Mutations in a nanobody modelled against a Solibacillus multidrug transporter activation protein

The surface covered by the binder is a patch of helices and loops in the C-terminal part of the target sequence, which may represent one domain of the Solibacillus multidrug transporter activation protein. It mixes aromatic and aliphatic side chains with many acidic ones.

Target: MYSIGEFSKKTGITIRTLRYYGEKGLLKPARISEGGQRYYNDANIITVQKIVTFKYLDYSLEEIKELLKKDDSLLQSLEHQKLQLLKKKKQLEQMLATIDTAIHIHQGNIAVDSTTLLLVIHSLLTEDAQKDYLRQYISEPLIERIYNFLDINFIEINRRYIESLHEIKQAYQAPPEDTMLKELIERLFSIIPQELTKSIAQEFEKHATVDFDNWLFAIPLTSEEENWLLEQAARLNILEEVIT

Starting nanobody: EVQLVESGGGLVQPGGSLRLSCAASGRTSDIGFMAWFRQAPGQEREFVAGIRSKGDLPLYADSVRGRFTNSRDNSKNTLYLQMNSLRAEDTAVYYCAASDSDSLLALLIFIKLLYWGQGTLVTVSS

Computed backbone of the complex, before any changes:
């Protein structure tokens, strides 16, 4: 039998956390004295070892509670959890590559706007929600084509996006001549192949309205910068499409 | 589908005025951006003026700023272009264009100007 203090030292779990596990029904003390003191046994050590392992595997406390009750469902749960962990690994690798890109640009004496960097990372975190949103408007095969293109070309696309937004923000402050400005704007819009954007537009045309979700698809421009960019794109005939 | 019908074109003397209208019909409830373009013979089509349903800032090409005024009646889905101090170089076919969205991302990447009218001719001549 261990007191809560002895058990905390033995397991490396804080007293606060042990009380919390008790409150949530994950870890029941072996005995509670008349004074309300909690005591733990060797079976409680095994339970904590399981809890620590499940938390390391990124299970929620609710999931852990169910797994502790139903030992026979573990293998089915592990297959699902492996897919979730692989997804998280991919997101972490993309976040690191995004950070490396920003560091490299900064070392090349180009300032990286912090809002742009954070919105690129936010976009990686919201990828599933983006796909769910797009399912309202476009087919699953087209969604897969878009995101496969983004995954395969991730480093180049992020570099071009960050650099292009930096150049656009500088052009807002000090506009270059029209030929240069047109090239800058067209470079931003060509990051995604025109055949993909045409396919997306064709499927969006089937819908009476398209509400673009600013939370999922934010552009790191102020309202003034957005209005200016739209004016220049219209003036330079970049918005024009031959449709009749 | 959205259909755009321009009207108000015609023959006018230099220094004169015309008012163009662009009436939208069909699925008009969510038209977000409307614009005027013009094309003179042998020239590329060029932007003249535009307006967003959400944006308060009308857009003008430099060549028409101060002479042309655009406005929009969202209740009628009608775009107007008041053209004052007309010059010979304003002679062109004027086209109305519209998009379902005034989101910058949608306009620039996914949903470009999707609907075009047939055009109305403006001739500025002595």
């Amino acid at each position: 039998m261990y007191s809560i203090g002895e058990f905390s030292k033995k397991t490396g779990i804080t007293i606060r956390t042990l009380r919390y596990y008790g409150e949530k029904g994950l870890l029941k003390p072996a005995r509670i004295s008349e004074g309300g003191q909690r005591y733990y046994n060797d079976a409680n050590i095994i339970t904590v070892q399981k809890i620590v392992t499940f938390k390391y595997l990124d299970y929620s406390l609710e999931e852990i509670k169910e797994l502790l009750k139903k030992d026979d469902s573990l293998l089915q749960s592990l297959e699902h959890q492996k897919l979730q962990l692989l997804k998280k690994k991919k997101q972490l690798e993309q976040m690191l590559a995004t950070i490396d890109t920003a560091i490299h640009i900064h070392q090349g004496n180009i300032a990286v706007d912090s809002t742009t960097l954070l919105l690129v990372i936010h976009s990686l975190l919201t990828e599933d929600a983006q796909k769910d949103y797009l399912r309202q408007y476009i087919s699953e095969p087209l969604i897969e084509r878009i995101y496969n293109f983004l995954d395969i070309n991730f480093i180049e696309i992020n570099r071009r996006y960050i650099e292009s937004l930096h150049e656009i923000k500088q052009a807002y402050q000090a506009p270059p001549e029209d030929t240069m400005l047109k090239e800058l704007i067209e470079r931003l819009f060509s990051i995604i192949p025109q055949e993909l954007t045409k396919s997306i537009a064709q499927e969006f045309e089937k819908h009476a309205t398209v509400d673009f979700d600013n939370w999922l698809f934010a552009i790191p421009l102020t309202s003034e910068e957005e209005n200016w960019l739209l004016e220049q794109a219209a003036r330079l005939n970049i918005l024009e499409e031959v449709i009749t | 589908e959205v259909q755009l019908v321009e009207s108000g074109g015609g023959l006018v003397q230099p220094g004169g005025s015309l008012r163009l209208s662009c009436a939208a019909s069909g699925r008009t409830s969510d038209i977000g951006f409307m614009a005027w373009f013009r094309q003179a013979p042998g020239q590329e089509r060029e932007f003249v003026a535009g307006i967003r349903s959400k944006g308060d800032l009308p857009l003008y090409a430099d060549s028409v700023r101060g002479r042309f005024t655009n406005s929009r009646d969202n209740s009628k889905n009608t775009l107007y272009l008041q053209m004052n101090s007309l010059r010979a170089e304003d002679t062109a076919v004027y086209y109305c264009a519209a998009s379902d969205s005034d989101s910058l991302l949608a306009l620039l990447i996914f949903i470009k100007l999707l609907y075009w009218g047939q055009g109305t001719l403006v001739t500025v001549s002595s």

All structures and outcomes here come from computation, not from measured affinities. Numbering is sequential along each chain, without an antibody scheme. Each variant is made from, and compared with, the working design, meaning the best so far. Initially this is the starting nanobody, which has no reliable pose on the target.

Variant 1. The binder with R27N+L107F+F110L+L114I is a weaker predicted hit than the working design. It removes a positive charge from CDR1 and reshapes hydrophobic side chains in CDR3. Neither sequence docks reliably, so contacts cannot explain the difference.

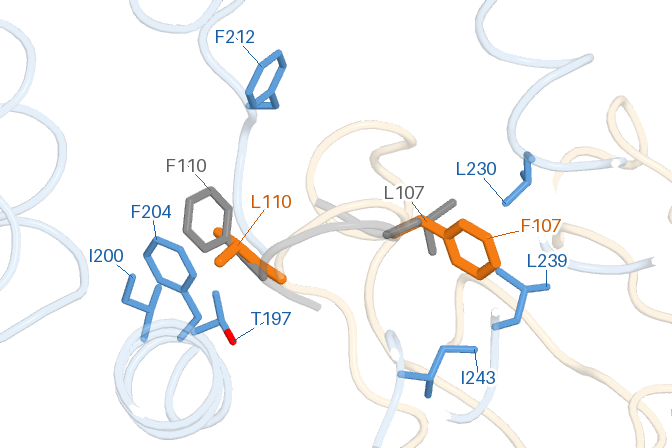
F110L and L107F with target Ile200, Phe204, Phe212 and Leu230, showing old side chains in gray, new ones in orange and target residues in blue. In every panel, a dashed line is a polar contact in that particular model; the text follows the consensus of the predictions, so the two can differ.

Variant 2. As for R52A, the binder is predicted to end up binding worse. Alanine removes both the reach and the charge of this CDR2 arginine. Either could matter on an acidic surface, but no dependable pose identifies a partner.

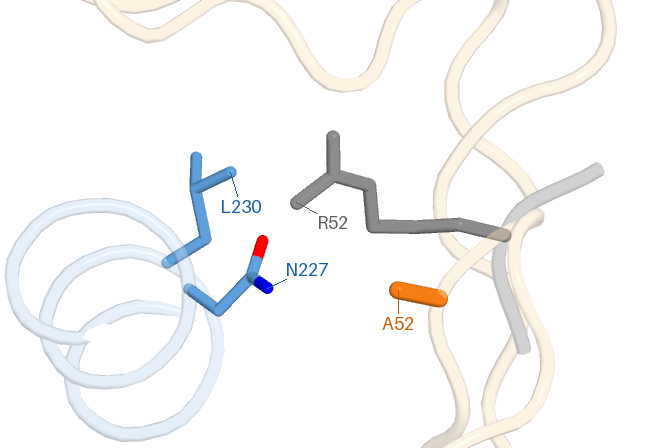
R52A with target Asn227 and Leu230.

Variant 3. Swapped into the working design, L59K+L105Q+L107V+F110Y impairs modelled binding. The set makes CDR2 and CDR3 more polar and shortens residue 107. Placement stays uncertain, and no single mutation can be blamed.

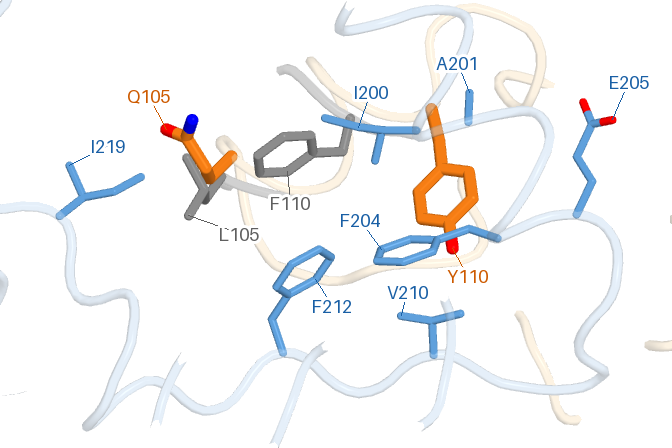
F110Y and L105Q with target Ile200, Phe204, Val210, Phe212 and Ile219.

Variant 4. The sequence containing L105F+L108R+I109F+F110L is expected to bind about as tightly as the working design. It redistributes aromatic rings along CDR3 and adds a charge. A tie between two poorly placed binders says little about what these positions tolerate.

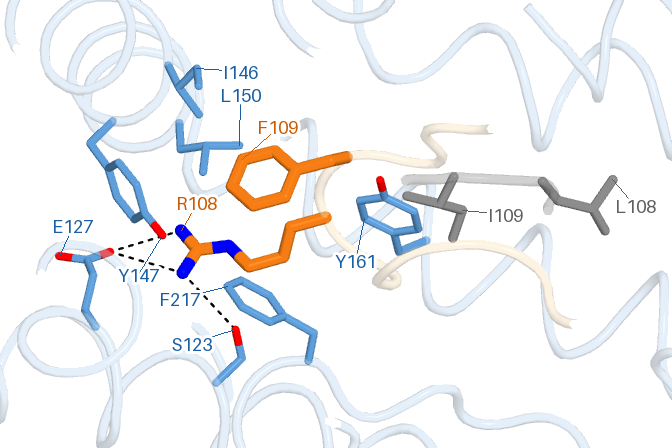
L108R and I109F with target Ile146, Tyr147, Leu150, Tyr161 and Phe217, with the old binder laid onto the new pose.

Variant 5. For L107F, the computed outcome is a binder likely looser than the working design. This isolates one mutation from variant 1 and suggests that a rigid ring suits this CDR3 position less than leucine does, although no trustworthy contacts show why.

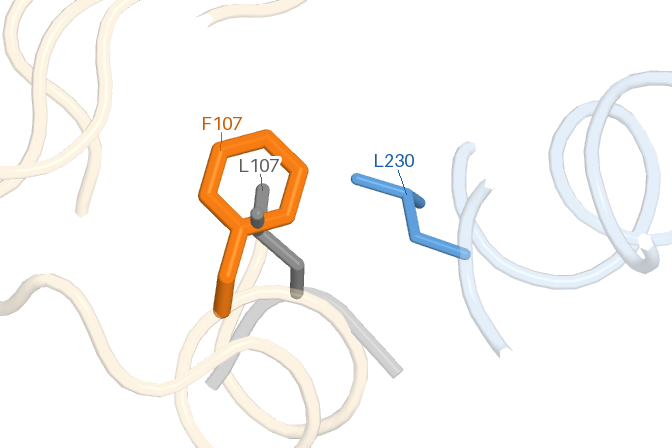
L107F with target Leu230.

Variant 6. The binder with S103G is a weaker hit in the predictions. Glycine removes a hydroxyl and frees the CDR3 backbone. Added flexibility may be the cost, but the pose remains unresolved.

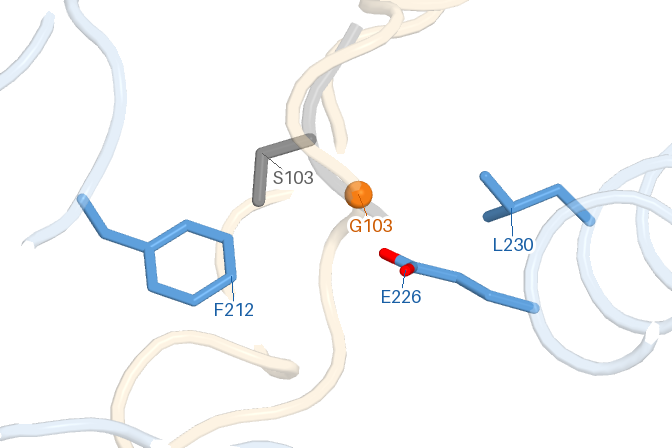
S103G with target Phe212, Glu226 and Leu230.

Variant 7. As for L104F, modelled binding ends up worse. This CDR3 position stays hydrophobic but becomes larger and flatter, with no settled pose in which to judge the fit.

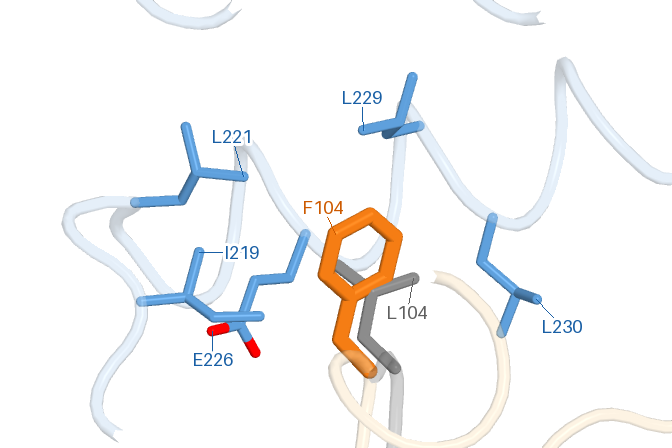
L104F with target Ile219, Leu221, Glu226, Leu229 and Leu230.

Variant 8. Introduced into the working design, F33S impairs predicted binding. A small polar group replaces a CDR1 ring, and the docking is too uncertain to explain the loss.

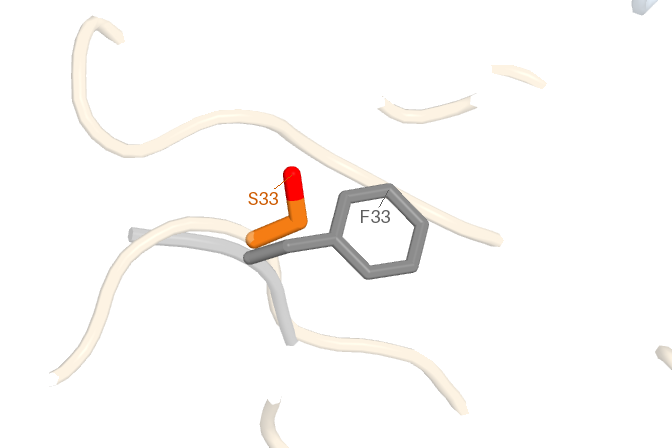
F33S, with the old binder laid onto the new pose and no target residue close enough to draw.

Variant 9. The sequence containing R52M is predicted to bind more loosely. Methionine keeps much of arginine's length but, like alanine, lacks its charged tip. Together the two results suggest that this tip matters, though neither yields a credible pose.

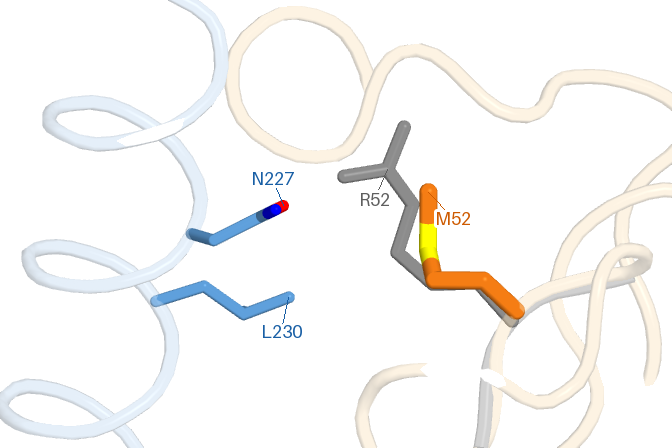
R52M with target Asn227 and Leu230.

Variant 10. For F33L+D100N+L105Y+F110L, the computed outcome is a binder likely tighter than the working design, which it replaces. A confident pose now emerges. In CDR3, Asn100 hydrogen-bonds to the backbone of target His207 and lies along Ala208, Thr209 and Val210. Unlike aspartate, its amide can donate to a backbone carbonyl. Binder Tyr105 rests on target Phe212 and Ile219, and binder Leu110 meets target Ile200, Phe204 and Phe212. Binder Leu33 makes no lasting contact. The gain belongs to the set as a whole.

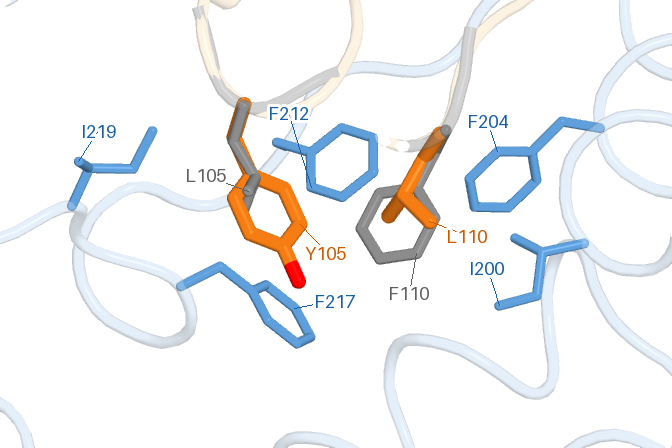
F110L and L105Y with target Ile200, Phe204, Phe212, Phe217 and Ile219.

Variant 11. The binder with L104N+L107D+L110W+K112W is a comparable predicted hit to the working design, which is kept. In CDR3, Leu104 lies against target Ile219, Glu226 and Leu230, and Leu107 against Leu230, whereas their polar replacements only graze the surface. Binder Trp110 meets target Phe189 instead of the leucine's partners. Binder Trp112 trades the lysine's contacts with target Ala201 and Glu205 for a broader patch including Thr197, Ala201 and Glu240 to Val242. This new packing may offset the losses, which extend to binder Leu57 and Leu108.

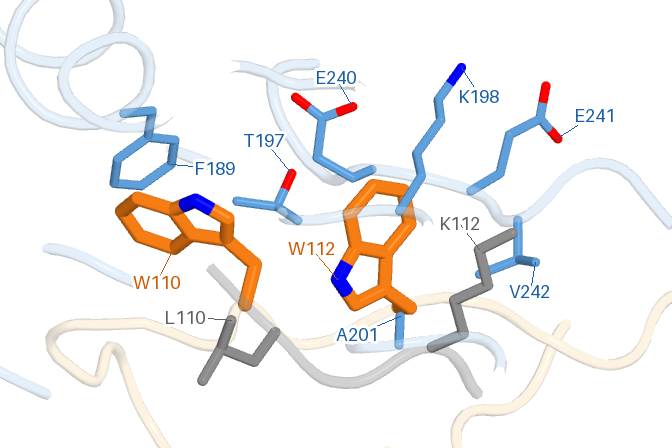
K112W and L110W with target Phe189, Thr197, Ala201, Glu240, Glu241 and Val242.

Variant 12. As for S103N, the binder is predicted to bind far better, and it becomes the working design. The CDR3 serine only brushes target Phe212, while the longer asparagine settles against the ring. The pose also shifts. Binder Arg45 and Arg52 form salt bridges with target Glu240 and Glu226, respectively, and the backbone of binder Tyr60 hydrogen-bonds to target Glu231. Binder Phe47 leaves target Leu239, and binder Leu57 leaves Leu230 and Glu231. The large gain probably reflects this reseating as well as the local contact.

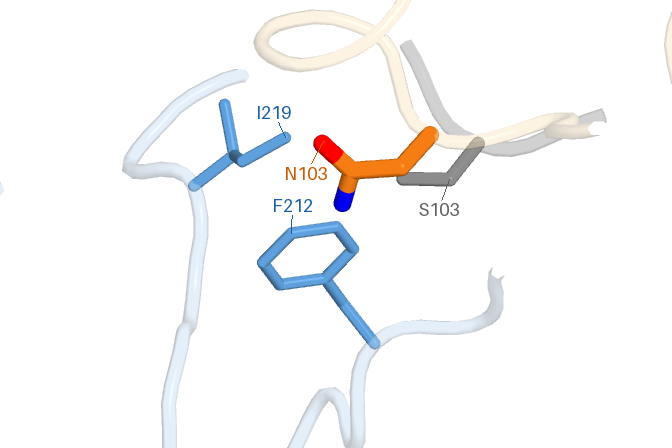
S103N with target Phe212 and Ile219.

Variant 13. Swapped into the working design, S53G severely impairs modelled binding. Ser53 has no persistent target contact, yet the pose becomes unreliable without it. Contacts do not explain this, but glycine may loosen the CDR2 turn that presents the neighbouring Arg52.

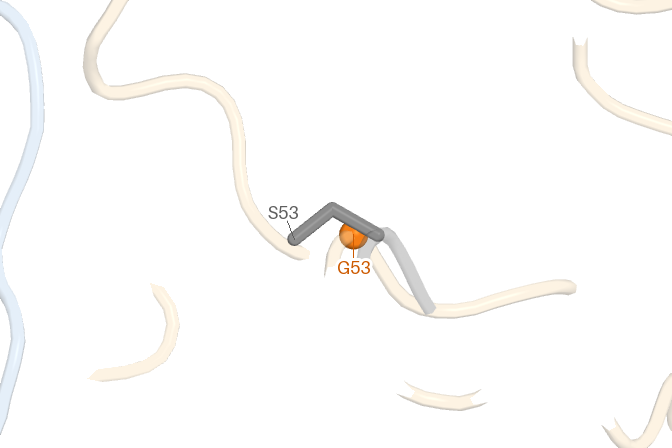
S53G, with the variant laid onto the earlier design's pose and no target residue close enough to draw.

Variant 14. The sequence containing D30S+N100D+Y105W+I111P is expected to bind far more loosely, and it loses its defined pose. In the working design, CDR1 Asp30 touches target Thr209. In CDR3, Asn100 hydrogen-bonds to the target backbone at Phe204, His207 and Val210. Binder Tyr105 hydrogen-bonds to target Tyr161 and packs against Leu188 and Ile219, and binder Ile111 covers target Phe204 and Val210. Aspartate loses the side-chain donor, tryptophan lacks the hydroxyl, and proline constrains the backbone. Any of these could contribute.

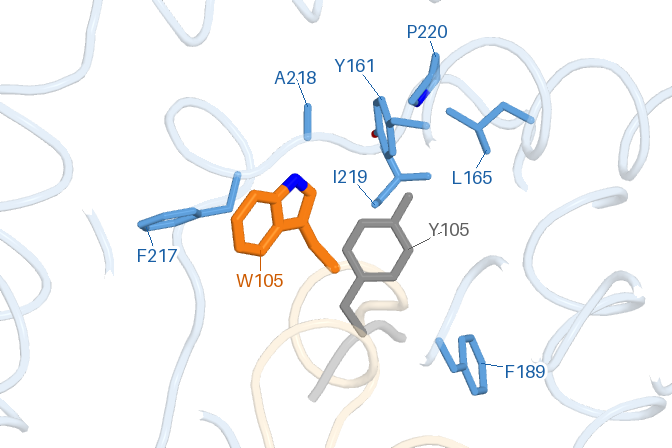
Y105W with target Tyr161, Leu165, Phe189, Phe217 and Ile219.

Variant 15. For L110F, the computed outcome is a binder likely tighter than the working design, and the mutation is carried forward. The restored phenylalanine keeps the leucine's contacts with target Thr197, Ile200 and Phe204 and also reaches Ala201, plausibly filling this helical face better. The gain in variant 10 may therefore have come despite F110L.

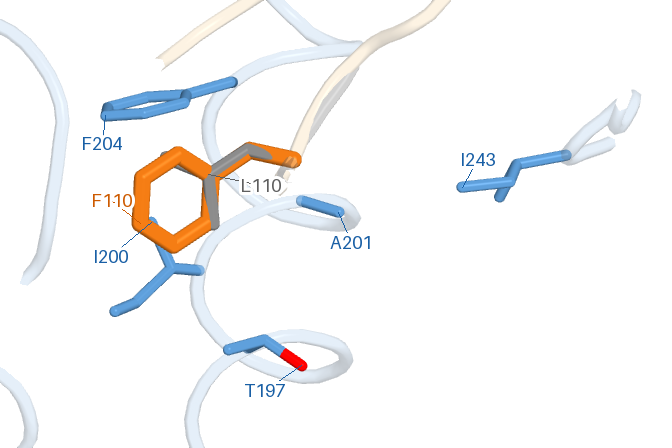
L110F with target Thr197, Ile200, Ala201, Phe204 and Ile243.

Variant 16. The binder with D56G is a comparable hit in the predictions and is not retained. This CDR2 aspartate has no stable partner, and glycine only skims target Asn227, consistent with a peripheral position.

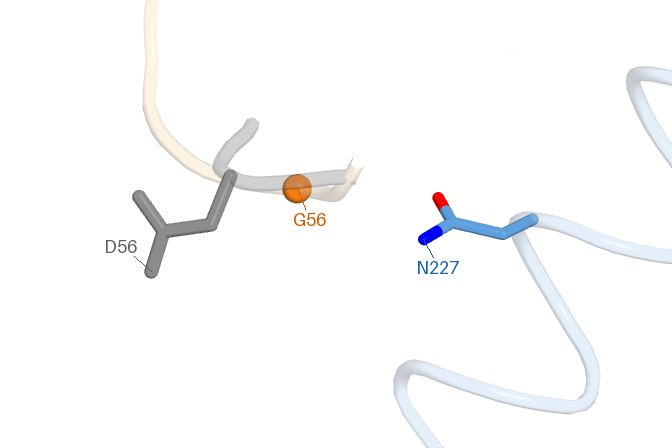
D56G with target Asn227.

Variant 17. As for L108F, the binder ends up with far worse predicted binding. In CDR3, Leu108 sits against target Leu229, whereas the ring meets Leu188 and Phe189. Binder Leu104 gains contact with target Leu229, and binder Tyr105 with Phe212. However, the Lys54 salt bridge to target Asp211 disappears, as do hydrogen bonds from binder Asp30 to target Thr209 and from binder Asn100 to target Phe204. The extra bulk appears to displace these polar anchors.

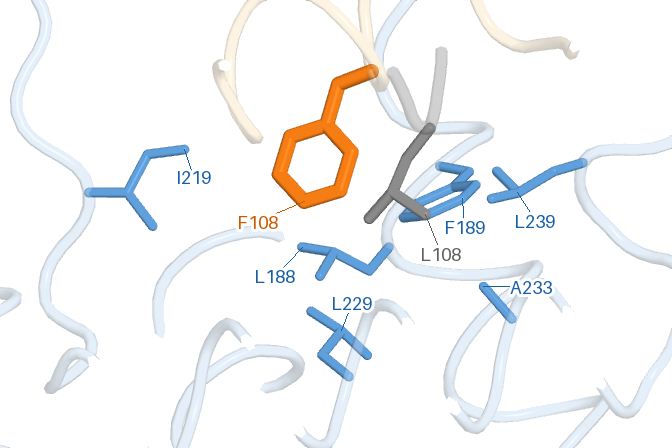
L108F with target Leu188, Phe189, Ile219, Leu229, Ala233 and Leu239.

The best design overall is variant 15, which has a confident modelled interface and far better predicted binding than the start. It carries F33L+D100N+S103N+L105Y, with position 110 back at its original phenylalanine.

Final nanobody: EVQLVESGGGLVQPGGSLRLSCAASGRTSDIGLMAWFRQAPGQEREFVAGIRSKGDLPLYADSVRGRFTNSRDNSKNTLYLQMNSLRAEDTAVYYCAASNSDNLYALLIFIKLLYWGQGTLVTVSS

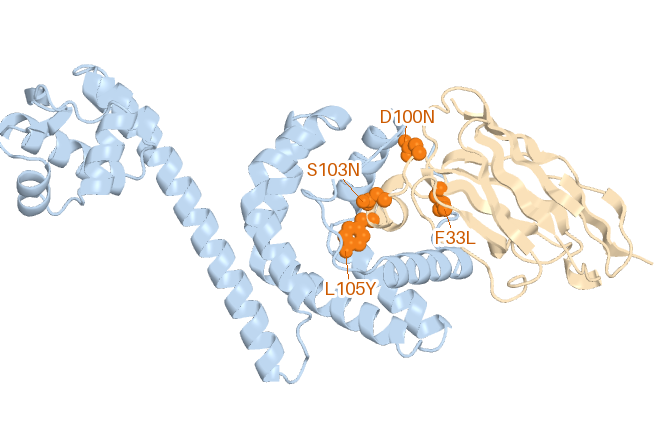
The final complex, with the target in pale blue, the binder in pale orange and side chains that differ from the start as orange spheres.

For this target, the predictions favor a largely hydrophobic CDR3 held in place by polar anchors. Phenylalanine at binder position 110 suits target Thr197, Ile200, Ala201 and Phe204, while leucine at 108 fits against Leu229. Binder Leu104 and Leu107 cover target Leu230, and Ile109 and Ile111 reach Phe189 and Phe204, respectively. Asparagine at 103 is preferred beside target Phe212. Binder Asn100 bonds to the target backbone around His207, and binder Tyr105 pairs with target Tyr161, although neither mutation is tested alone. Around this core, binder Arg52, Lys54 and Arg65 complement target Glu226, Asp211 and Glu231, respectively.

The predictions most strongly disfavor phenylalanine at 108, glycine at 53 and the combination D30S+N100D+Y105W+I111P. With less certainty, since those comparisons lack reliable poses, they also argue against uncharged residues at 52, phenylalanine at 104 or 107, glycine at 103 and serine at 33.